# Side-chain swaps in an antibody Fv against 2,3,4,5-tetrahydropyridine-2,6-dicarboxylate N-acetyltransferase

The target acetyltransferase: MAIYRLGDRTPELTPDCFIAEEATVIGRVAIGAEASVWPGAVLRGDIELIDIGPRSSVQDGTVMHTDPGCPLTVGEGVTIGHQATLHGCTIEDGALIGMQAIVLNRAVIGRNSLVGAGALITEGKTFPENSLILGAPAKRVRELTEDEIENLAKTAERYVCRARDYRENLVRIG

The starting Fv, heavy and light chains: VH: EVQLVESGGGLVQPGGSLRLSCAASGFSISSYTMDWVRQAPGKGLEWVADVSLLMNLTIYNQRFKGRFTLSVDRSKNTLYLQMNSLRAEDTAVYYCARELEFDHVFEYWGQGTLVTVSS VL: DIQMTQSPSSLSASVGDRVTITCKASQDVDNDLAWYQQKPGKAPKLLIYSASTLQTGVPSRFSGSGSGTDFTLTISSLQPEDFATYYCQQDYEYPFTFGQGTKVEIK

Here is the predicted structure of the unmutated complex.
Amino acid sequence: MAIYRLGDRTPELTPDCFIAEEATVIGRVAIGAEASVWPGAVLRGDIELIDIGPRSSVQDGTVMHTDPGCPLTVGEGVTIGHQATLHGCTIEDGALIGMQAIVLNRAVIGRNSLVGAGALITEGKTFPENSLILGAPAKRVRELTEDEIENLAKTAERYVCRARDYRENLVRIG
Amino acid sequence: EVQLVESGGGLVQPGGSLRLSCAASGFSISSYTMDWVRQAPGKGLEWVADVSLLMNLTIYNQRFKGRFTLSVDRSKNTLYLQMNSLRAEDTAVYYCARELEFDHVFEYWGQGTLVTVSS
Amino acid sequence: DIQMTQSPSSLSASVGDRVTITCKASQDVDNDLAWYQQKPGKAPKLLIYSASTLQTGVPSRFSGSGSGTDFTLTISSLQPEDFATYYCQQDYEYPFTFGQGTKVEIK
């Protein structure tokens, strides 16, 4: 278990969250109810707060860090896909960050938005709710449909259930 | 030297098809986002579509609703625009353009190729 | 789609004049705005991107300003080669859109 205090900066972990043994969590990191952090993720809270809202997943190999004045806030029911890089940004409720996407300081991803795999969200860019966001540099392509938003919510719920299963049933045997 | 050379324009009847070509030299089209932009005679500019091979991503202006298709031949360093179900309002000069590395603005343009859709 | 509205549609000016062209976006486009110059029979030429950044090789008499919805292109001392049509373009979101153009004519 790689959960670290750095001086007075201690992670605040809700009892029913799941943190994989291979994840690394350092310092000023708050993890909400039923949230999950998956193998190989690195949450380095040595500068500003990294706040992971309830029922959100930080998936395998994702790296999170901050700069002075740029805290990292993840809302409720958010999916952060594999190997994403988030730095000092805000991800609002219900959003999905595609695998290998990069989201930089002071960017804001509006609620129920989808950031496509590999997208580059440059510093300070704000996207309204219900956006499809693609490319490098990423731009809003269109509004998501109701069915697409429902699928984002289903993905988040799936990870809540999967995290519960892992918390209850995962056993190291080597 | 960066160069973009469009070809394949001409006169076509409504409902017809054309394929435009943009031959690039001085750089690899695999490394930049490439666009088509058109201009009706005496009118302003209209963005048509872009493609990024690095991102494996192609985005179309929805006004053309499936009538136009972008493609790339990497071995010829050439961008194509397949235009189907052509209409009189598609009459324009079609430009191929290369974007700046970090902006969706058009740093280099070809000379354009004229497409005329008329009975 | 984001509409870009230029003012004026045309203007007449003399060599040496200060010329100002405005561009209004129908919504906030941050600083994601470019300016182009186009002469008859030619492709457009990029002048300014990111609202105020001068493209390489463009004379310093050209400058851009503004953010959000209101943008300005200024030519501090008009030269004979500057008589052309000028277009703004937003690259904030798809589809990328252009203003209708401003024609700068000799007085």
């Amino acid at each position: 278990m790689a959960i670290y205090r750095l001086g007075d900066r201690t992670p605040e972990l809700t009892p029913d969250c799941f943190i994989a043994e291979e994840a690394t969590v350092i310092g000023r990191v708050a993890i909400g109810a039923e949230a999950s952090v998956w193998p190989g993720a690195v949450l380095r809270g040595d500068i500003e707060l990294i706040d992971i809202g309830p029922r959100s997943s930080v998936q395998d190999g994702t790296v999170m860090h901050t700069d002075p004045g740029c805290p990292l806030t993840v809302g409720e029911g958010v999916t952060i896909g594999h190997q994403a890089t988030l730095h000092g940004c805000t991800i609002e409720d219900g959003a999905l960050i595609g695998m290998q996407a990069i989201v930089l300081n002071r960017a804001v991803i509006g609620r129920n938005s989808l950031v496509g795999a590999g997208a580059l969200i440059t510093e300070g860019k704000t996207f309204p709710e219900n956006s499809l966001i693609l490319g490098a540099p990423a731009k809003r392509v269109r509004e998501l449909t109701e069915d697409e938003i429902e699928n984002l919510a289903k993905t988040a719920e799936r990870y809540v259930c999967r995290a519960r299963d892992y918390r209850e049933n995962l056993v190291r045997i080597g | 030297e960066v160069q973009l050379v469009e070809s394949g324009g001409g006169l076509v009847q409504p409902g017809g098809s054309l394929r435009l070509s943009c031959a690039a030299s001085g750089f690899s089209i695999s490394s930049y986002t490439m666009d088509w932009v058109r201009q009706a005679p005496g009118k302003g500019l209209e963005w048509v579509a872009d493609v990024s091979l690095l991102m494996n991503l192609t985005i179309y202006n929805q006004r053309f609703k499936g009538r136009f298709t972008l493609s790339v031949d990497r071995s010829k360093n050439t961008l194509y625009l397949q235009m189907n179900s052509l209409r009189a309002e598609d009459t324009a000069v079609y430009y191929c353009a290369r974007e700046l590395e970090f902006d969706h603005v058009f740093e280099y343009w070809g000379q354009g190729t004229l497409v005329t859709v008329s009975s | 789609d984001i509409q870009m509205t230029q003012s004026p549609s045309s203007l007449s000016a003399s060599v040496g004049d200060r010329v100002t062209i405005t561009c209004k976006a129908s919504q906030d486009v941050d600083n994601d705005l470019a300016w182009y110059q186009q002469k008859p029979g030619k492709a457009p030429k990029l002048l300014i991107y990111s609202a105020s950044t001068l493209q390489t090789g463009v004379p310093s008499r050209f400058s851009g300003s503004g953010s959000g919805t209101d943008f300005t292109l200024t030519i501090s001392s008009l030269q004979p080669e500057d008589f052309a049509t000028y277009y703004c373009q937003q690259d904030y979101e798809y589809p990328f859109t252009f203003g209708q153009g401003t024609k700068v004519e000799i007085k």

Numbering runs sequentially along each chain, without a standard antibody scheme. Residues marked heavy or light belong to the antibody, and all others to the target. Every structure was predicted, and every effect came from comparing modelled interfaces rather than from measurement.

The site comprised strand residues L134 and K139 to V141, and loop residues around G118, K125 and P137. In CDR-H2, heavy M55, L57 and I59 covered its nonpolar part, while heavy H104 in CDR-H3 lay against P137 and K139 and hydrogen-bonded to the P137 backbone. Light D30, D32 and D91 met the lysines, and light Y94 lay along the strand at R140. The starting design served as the first running best.

## Heavy L57->M and light D32->S

This candidate ranked far worse than the start and had no reliable pose. Heavy L57 had rested against L134, and light D32 had formed salt bridges with K125 and K139. Methionine is still nonpolar, but serine gives up the charge, making it the likelier culprit, though neither swap was tested alone.

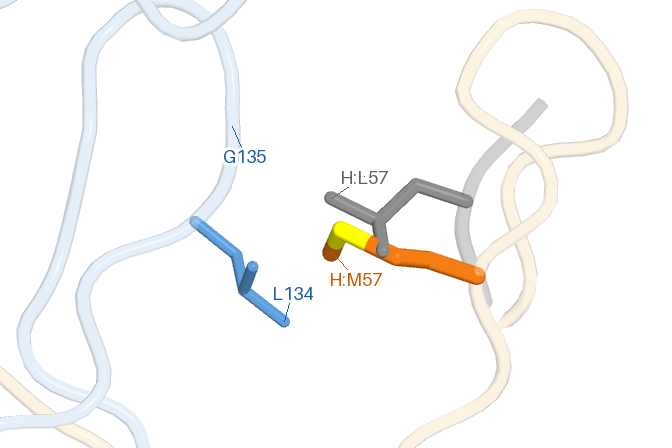
Heavy L57->M beside L134 and G135, with the old side chain in gray, the new one in orange and target residues in blue. Here and below, any dashes link polar atoms that lie close in one sampled model; the discussion ignores those that don't recur across predictions.

## Heavy M55->G and light D30->Y

A large loss was predicted for this pair. Heavy M55 had covered G118, G135 and A136, and light D30 had paired with K125. Glycine leaves no side chain to cover that patch, and tyrosine offers no negative charge. Either might explain why the complex could no longer be modelled with confidence.

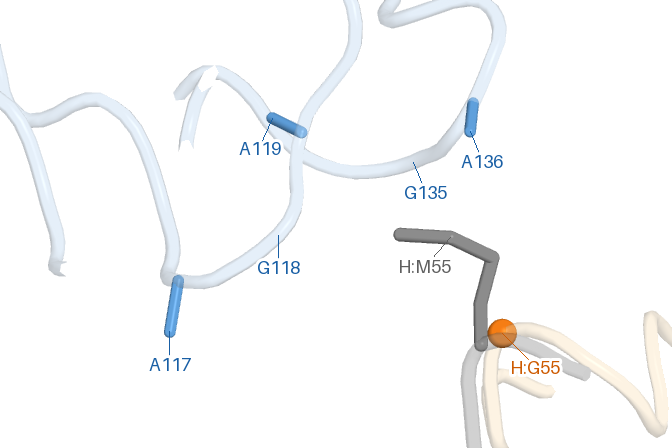
Heavy M55->G near G118, G135 and A136.

## Heavy M55->Y and heavy H104->E

These swaps were predicted to be strongly deleterious, and the binding mode became uncertain. Tyrosine replaced a flexible chain with a rigid ring over the glycine-rich patch. Glutamate might seem a good partner for K139, but it cannot ordinarily donate a hydrogen bond to the P137 backbone carbonyl as histidine can.

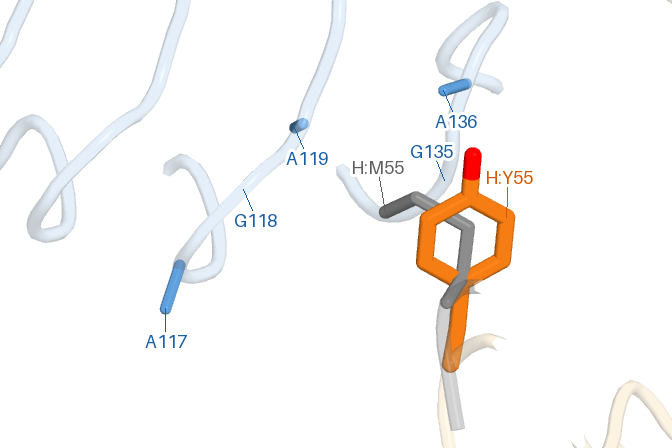
Heavy M55->Y with G118, G135 and A136.

## Heavy E101->W and light E93->A

Predicted affinity was much lower, and no dependable pose emerged. Light E93 had leaned against R140, which alanine would struggle to reach. Heavy E101 had made no consistent contact, although a bulky tryptophan could have disturbed CDR-H3. Both swaps also removed negative charge from an antibody facing a basic site.

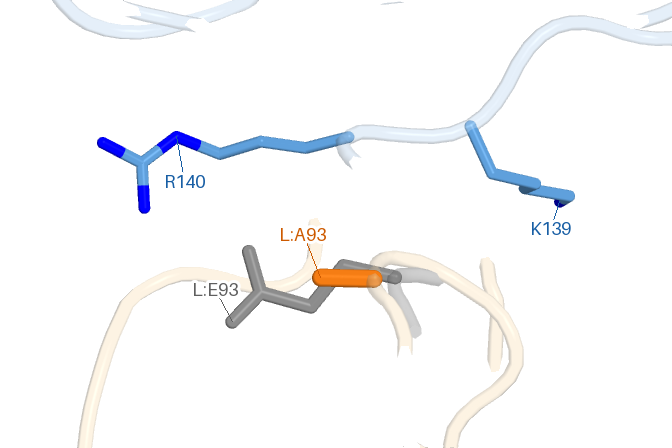
Light E93->A next to K139 and R140.

## Light N31->Q and light Y94->Q

The candidate ranked far worse and could not be placed reliably on the target. Light N31 had lacked a lasting contact, whereas light Y94 had pressed against K139 and V141 while its backbone hydrogen-bonded to that of R140. Glutamine has the same backbone, but perhaps the ring was needed to hold it in place.

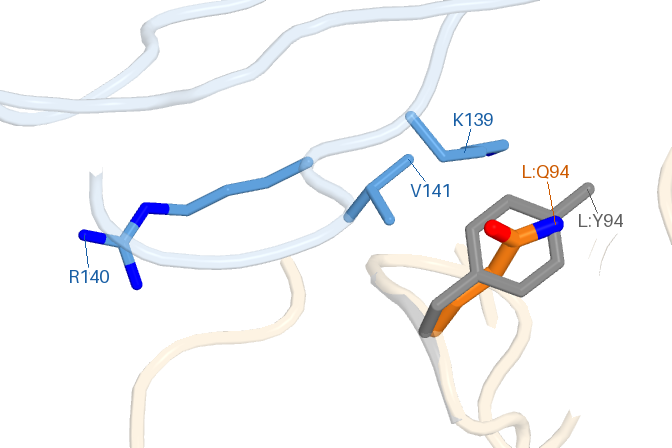
Light Y94->Q, overlaid on the earlier design's pose, with K139, R140 and V141.

## Heavy F102->G and heavy D103->S

This pair was predicted to be beneficial and became the running best. Both positions only grazed P137, before and after, but elsewhere heavy I59 gained contact with L134. Smaller side chains may have let the Fv settle differently, though the credit could not be divided between them.

In this new running best, light D91 kept its backbone hydrogen bond to K139 without the salt bridge. Light Y92, originally hydrogen-bonded to the T126 backbone, now only brushed the target.

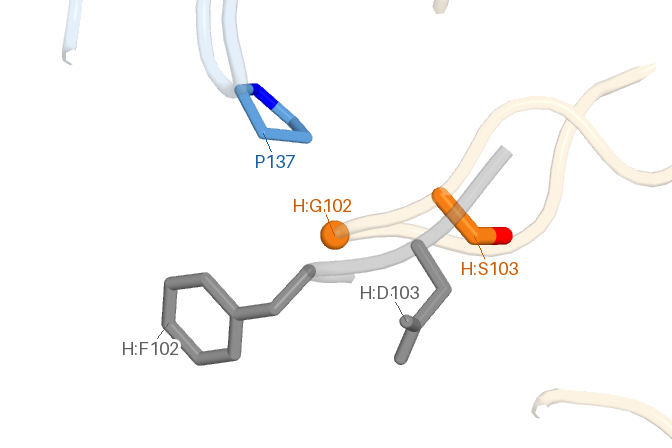
Heavy F102->G and heavy D103->S beside P137.

## Heavy L57->P and light D91->N

Together these were expected to hurt badly, and the model gave no trustworthy pose. Proline restricts the backbone and could have bent CDR-H2 where heavy L57 had met L134. Asparagine kept the shape of light D91 but removed its charge near K139.

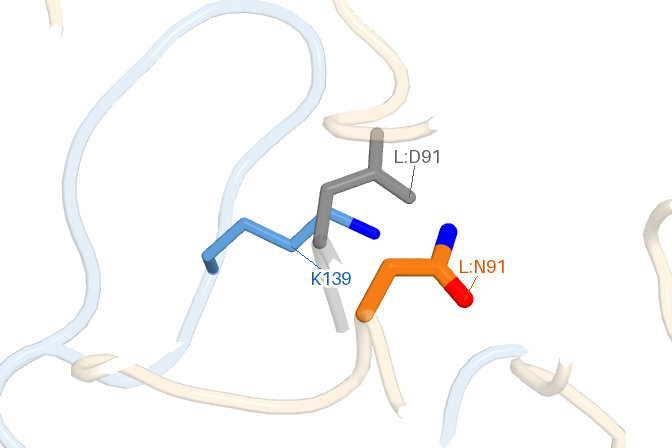
Light D91->N next to K139.

## Light D91->N and light Y92->D

The result was a large predicted loss. Light N91 retained the backbone hydrogen bond to K139, and light D92 traded glancing contacts with T126 and K139 for a salt bridge to K125. However, heavy I59 left L134, and heavy H104 lost its hydrogen bond to P137. Light D91->N had now appeared in two much poorer candidates, suggesting that the aspartate mattered beyond its backbone.

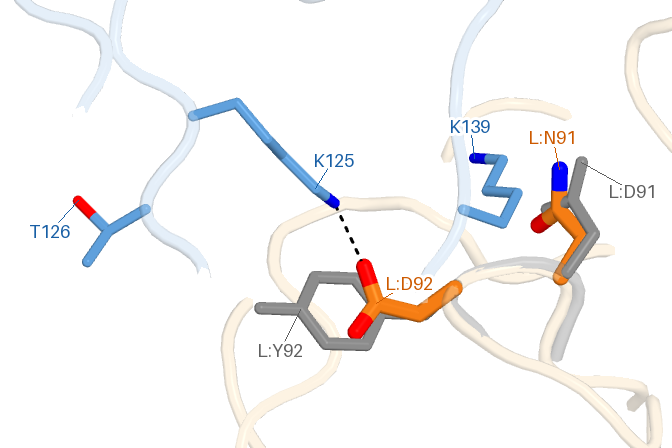
Light Y92->D and light D91->N with K125, T126 and K139.

## Heavy S103->N and light Y94->R

This candidate fell far below the running best in the ranking, with its pose unresolved. Heavy S103 had only skimmed P137. Arginine at light 94 replaced the ring that had lain on K139 and V141, and charge repulsion from K139 and R140 plausibly added to that cost.

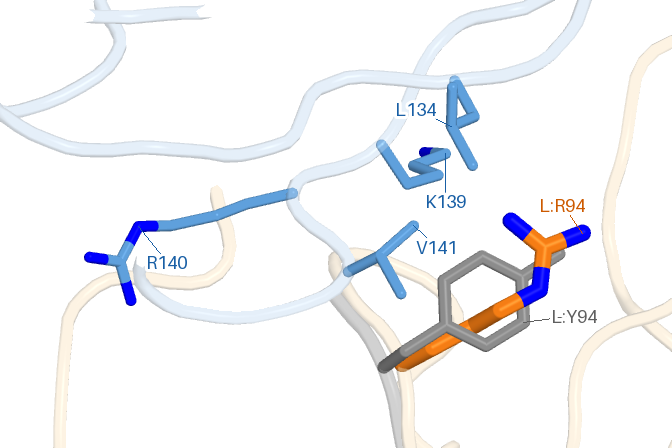
Light Y94->R, superimposed on the earlier design's pose, with L134, K139, R140 and V141.

## Heavy F106->M and light Y92->D

Predicted affinity was higher, and both swaps were carried into the running best. Light D92 again replaced a marginal tyrosine contact with a salt bridge to K125, this time with light D91 intact. Heavy 106 had no persistent target contact as either residue. The salt bridge was the more visible explanation, but an indirect contribution from methionine remained possible.

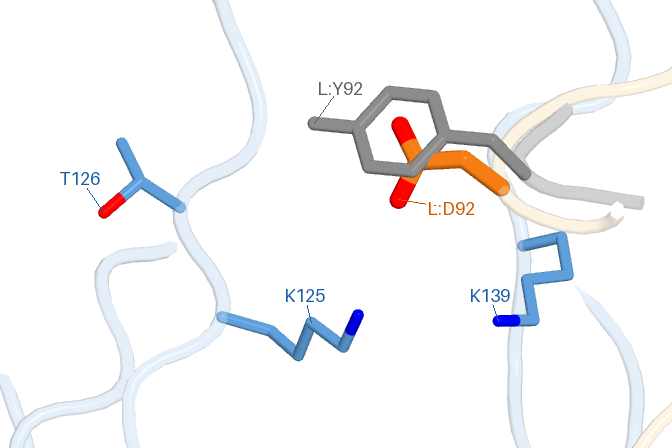
Light Y92->D among K125, T126 and K139.

## Light D91->E and light Y94->W

The pair ranked far worse. Light E91 added a salt bridge to K139, and light W94 kept the tyrosine's contacts while also reaching L134. Meanwhile, heavy I59 lost L134. The larger side chains may have crowded the interface, a reminder that added contacts need not improve a design.

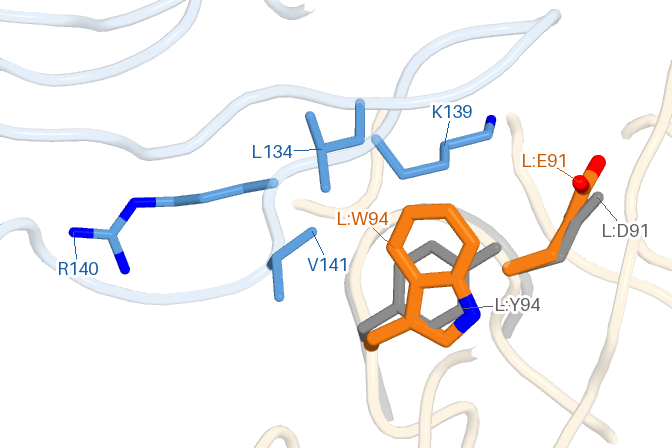
Light Y94->W and light D91->E with L134, K139, R140 and V141.

## Heavy S52->N and light S52->T

These swaps were predicted to be neutral, so the running best stood. Neither position engaged the target consistently, before or after. Heavy M55 lost contact with A136 and light F96 with K139, apparently at little cost.

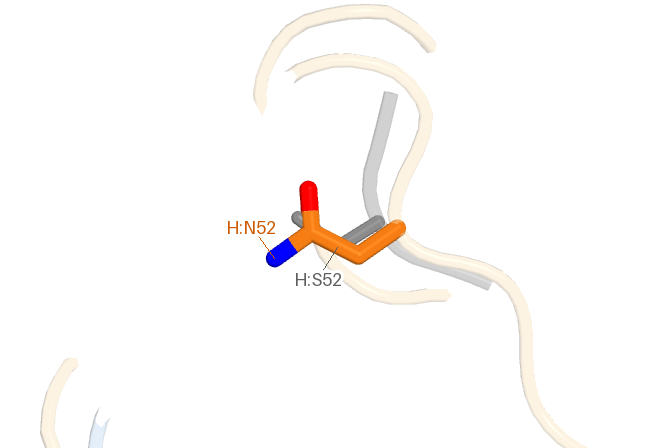
Heavy S52->N, with no target residue near enough to draw.

## Heavy L54->K and light Q55->H

Predicted affinity was essentially unchanged, and the swaps were not kept. Old and new side chains alike made no steady contact, which may explain why a lysine was tolerated here. Light F96 again slipped off K139 without an evident penalty.

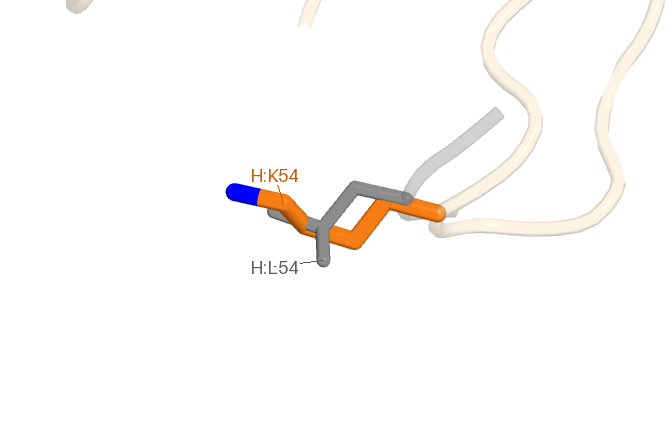
Heavy L54->K, with no target residue within drawing range.

## Heavy M55->F and heavy S103->D

A steep predicted loss followed. Heavy F55 touched only A136, giving up G118 and G135, and heavy I59 lost L134. The restored heavy D103 no longer grazed P137. Glycine-rich surfaces expose their backbone, and a flexible methionine probably followed this one better than a stiff ring could, though the aspartate may have shared the blame.

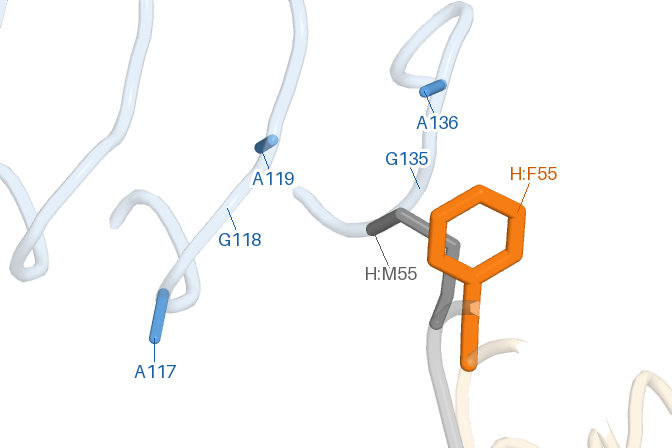
Heavy M55->F beside G118, G135 and A136.

## Heavy G102->A and light D32->R

This combination was predicted to be highly deleterious and yielded no credible pose. Heavy G102 had been only at the fringe of P137, and alanine added just a methyl group. Light D32 had bridged K125 and K139, so placing a positive charge between those lysines was the more probable cause.

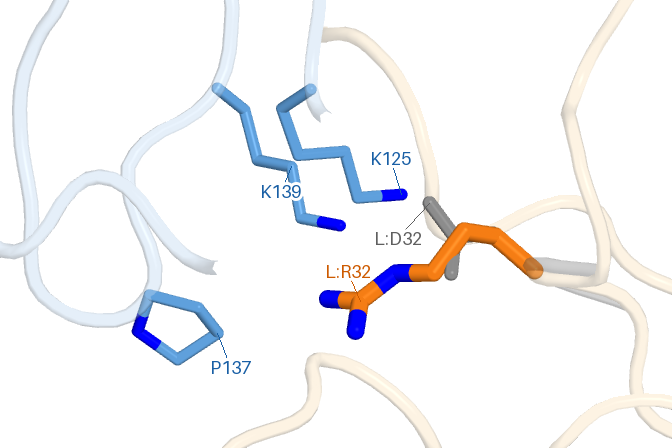
Light D32->R, laid over the earlier design's pose, with K125, P137 and K139.

## Heavy S103->M and light D92->E

The candidate ranked worse than the running best. Light E92 kept the salt bridge to K125, and heavy M103 brushed P137 just as serine had. Both side chains were longer, but the contacts did not explain the decline.

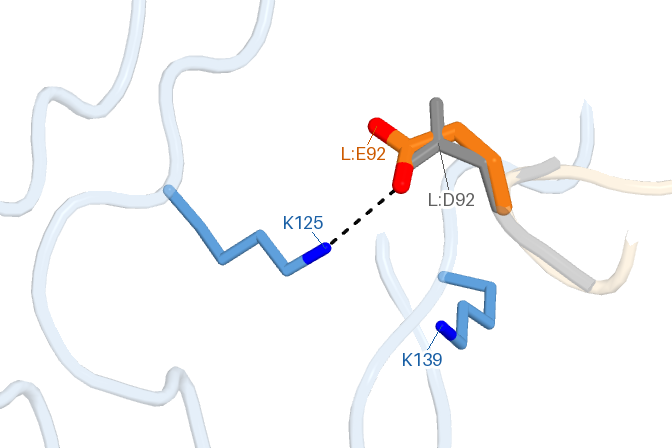
Light D92->E near K125 and K139.

## Heavy G102->D and heavy S103->Q

These swaps were expected to hurt and were not kept. Both positions still made only light contact with P137, while heavy I59 lost the L134 contact it had gained when they shrank. That pattern fitted a preference for small residues in this part of CDR-H3.

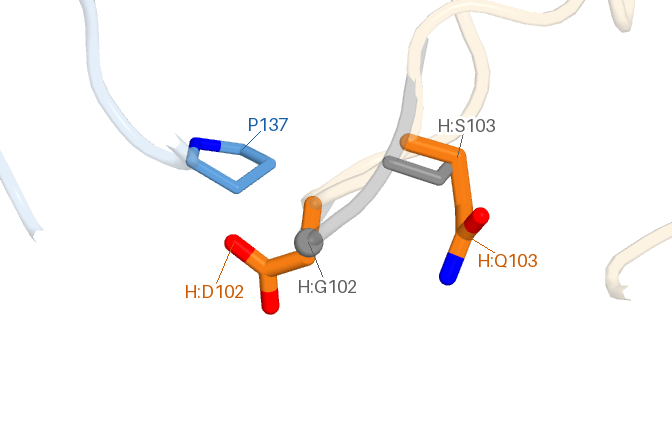
Heavy G102->D and heavy S103->Q beside P137.

## The final design

The best design overall carried heavy F102->G, heavy D103->S, heavy F106->M and light Y92->D. It ranked far better than the start, and its interface was predicted with confidence.

Its sequence: VH: EVQLVESGGGLVQPGGSLRLSCAASGFSISSYTMDWVRQAPGKGLEWVADVSLLMNLTIYNQRFKGRFTLSVDRSKNTLYLQMNSLRAEDTAVYYCARELEGSHVMEYWGQGTLVTVSS VL: DIQMTQSPSSLSASVGDRVTITCKASQDVDNDLAWYQQKPGKAPKLLIYSASTLQTGVPSRFSGSGSGTDFTLTISSLQPEDFATYYCQQDDEYPFTFGQGTKVEIK

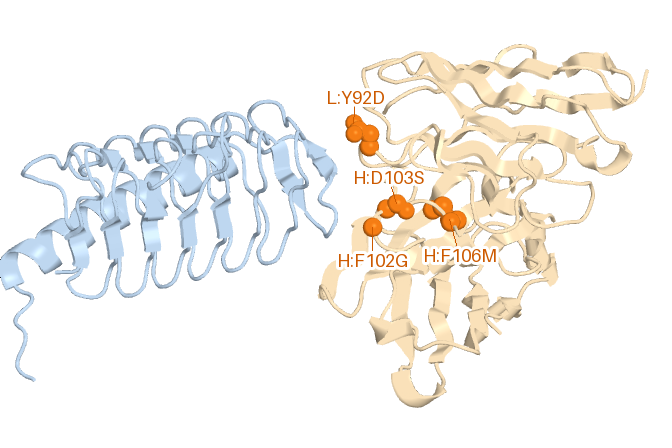
The whole final complex, with the target in pale blue, the antibody in pale orange and side chains that differ from the start as orange spheres.

## What this target wants from a binder

The predictions favored acidic side chains facing the basic part of the site: light D30 and D92 at K125, light D32 between K125 and K139, light D91 near K139, and light E93 against R140. Candidates that removed or reversed these charges ranked far worse, and those that lengthened light D91 or D92 to glutamate also lost ground.

On the nonpolar part, they favored flexible heavy M55 over G118, G135 and A136, with aliphatic heavy L57 and I59 on L134 and the latter also on V141. Every candidate seen to lose the contact between heavy I59 and L134 ranked lower. Light Y94 supplied a ring against K139 and V141 and backbone pairing with R140, while heavy H104 provided packing and a hydrogen bond at P137. Small residues were preferred at heavy 102 and 103.

The models argued against glycine or aromatic rings at heavy 55, proline at heavy 57, glutamate at heavy 104, arginine at light 32, and glutamine, arginine or tryptophan at light 94. Because all swaps came in pairs, these preferences for individual positions remain inferences from predicted binding.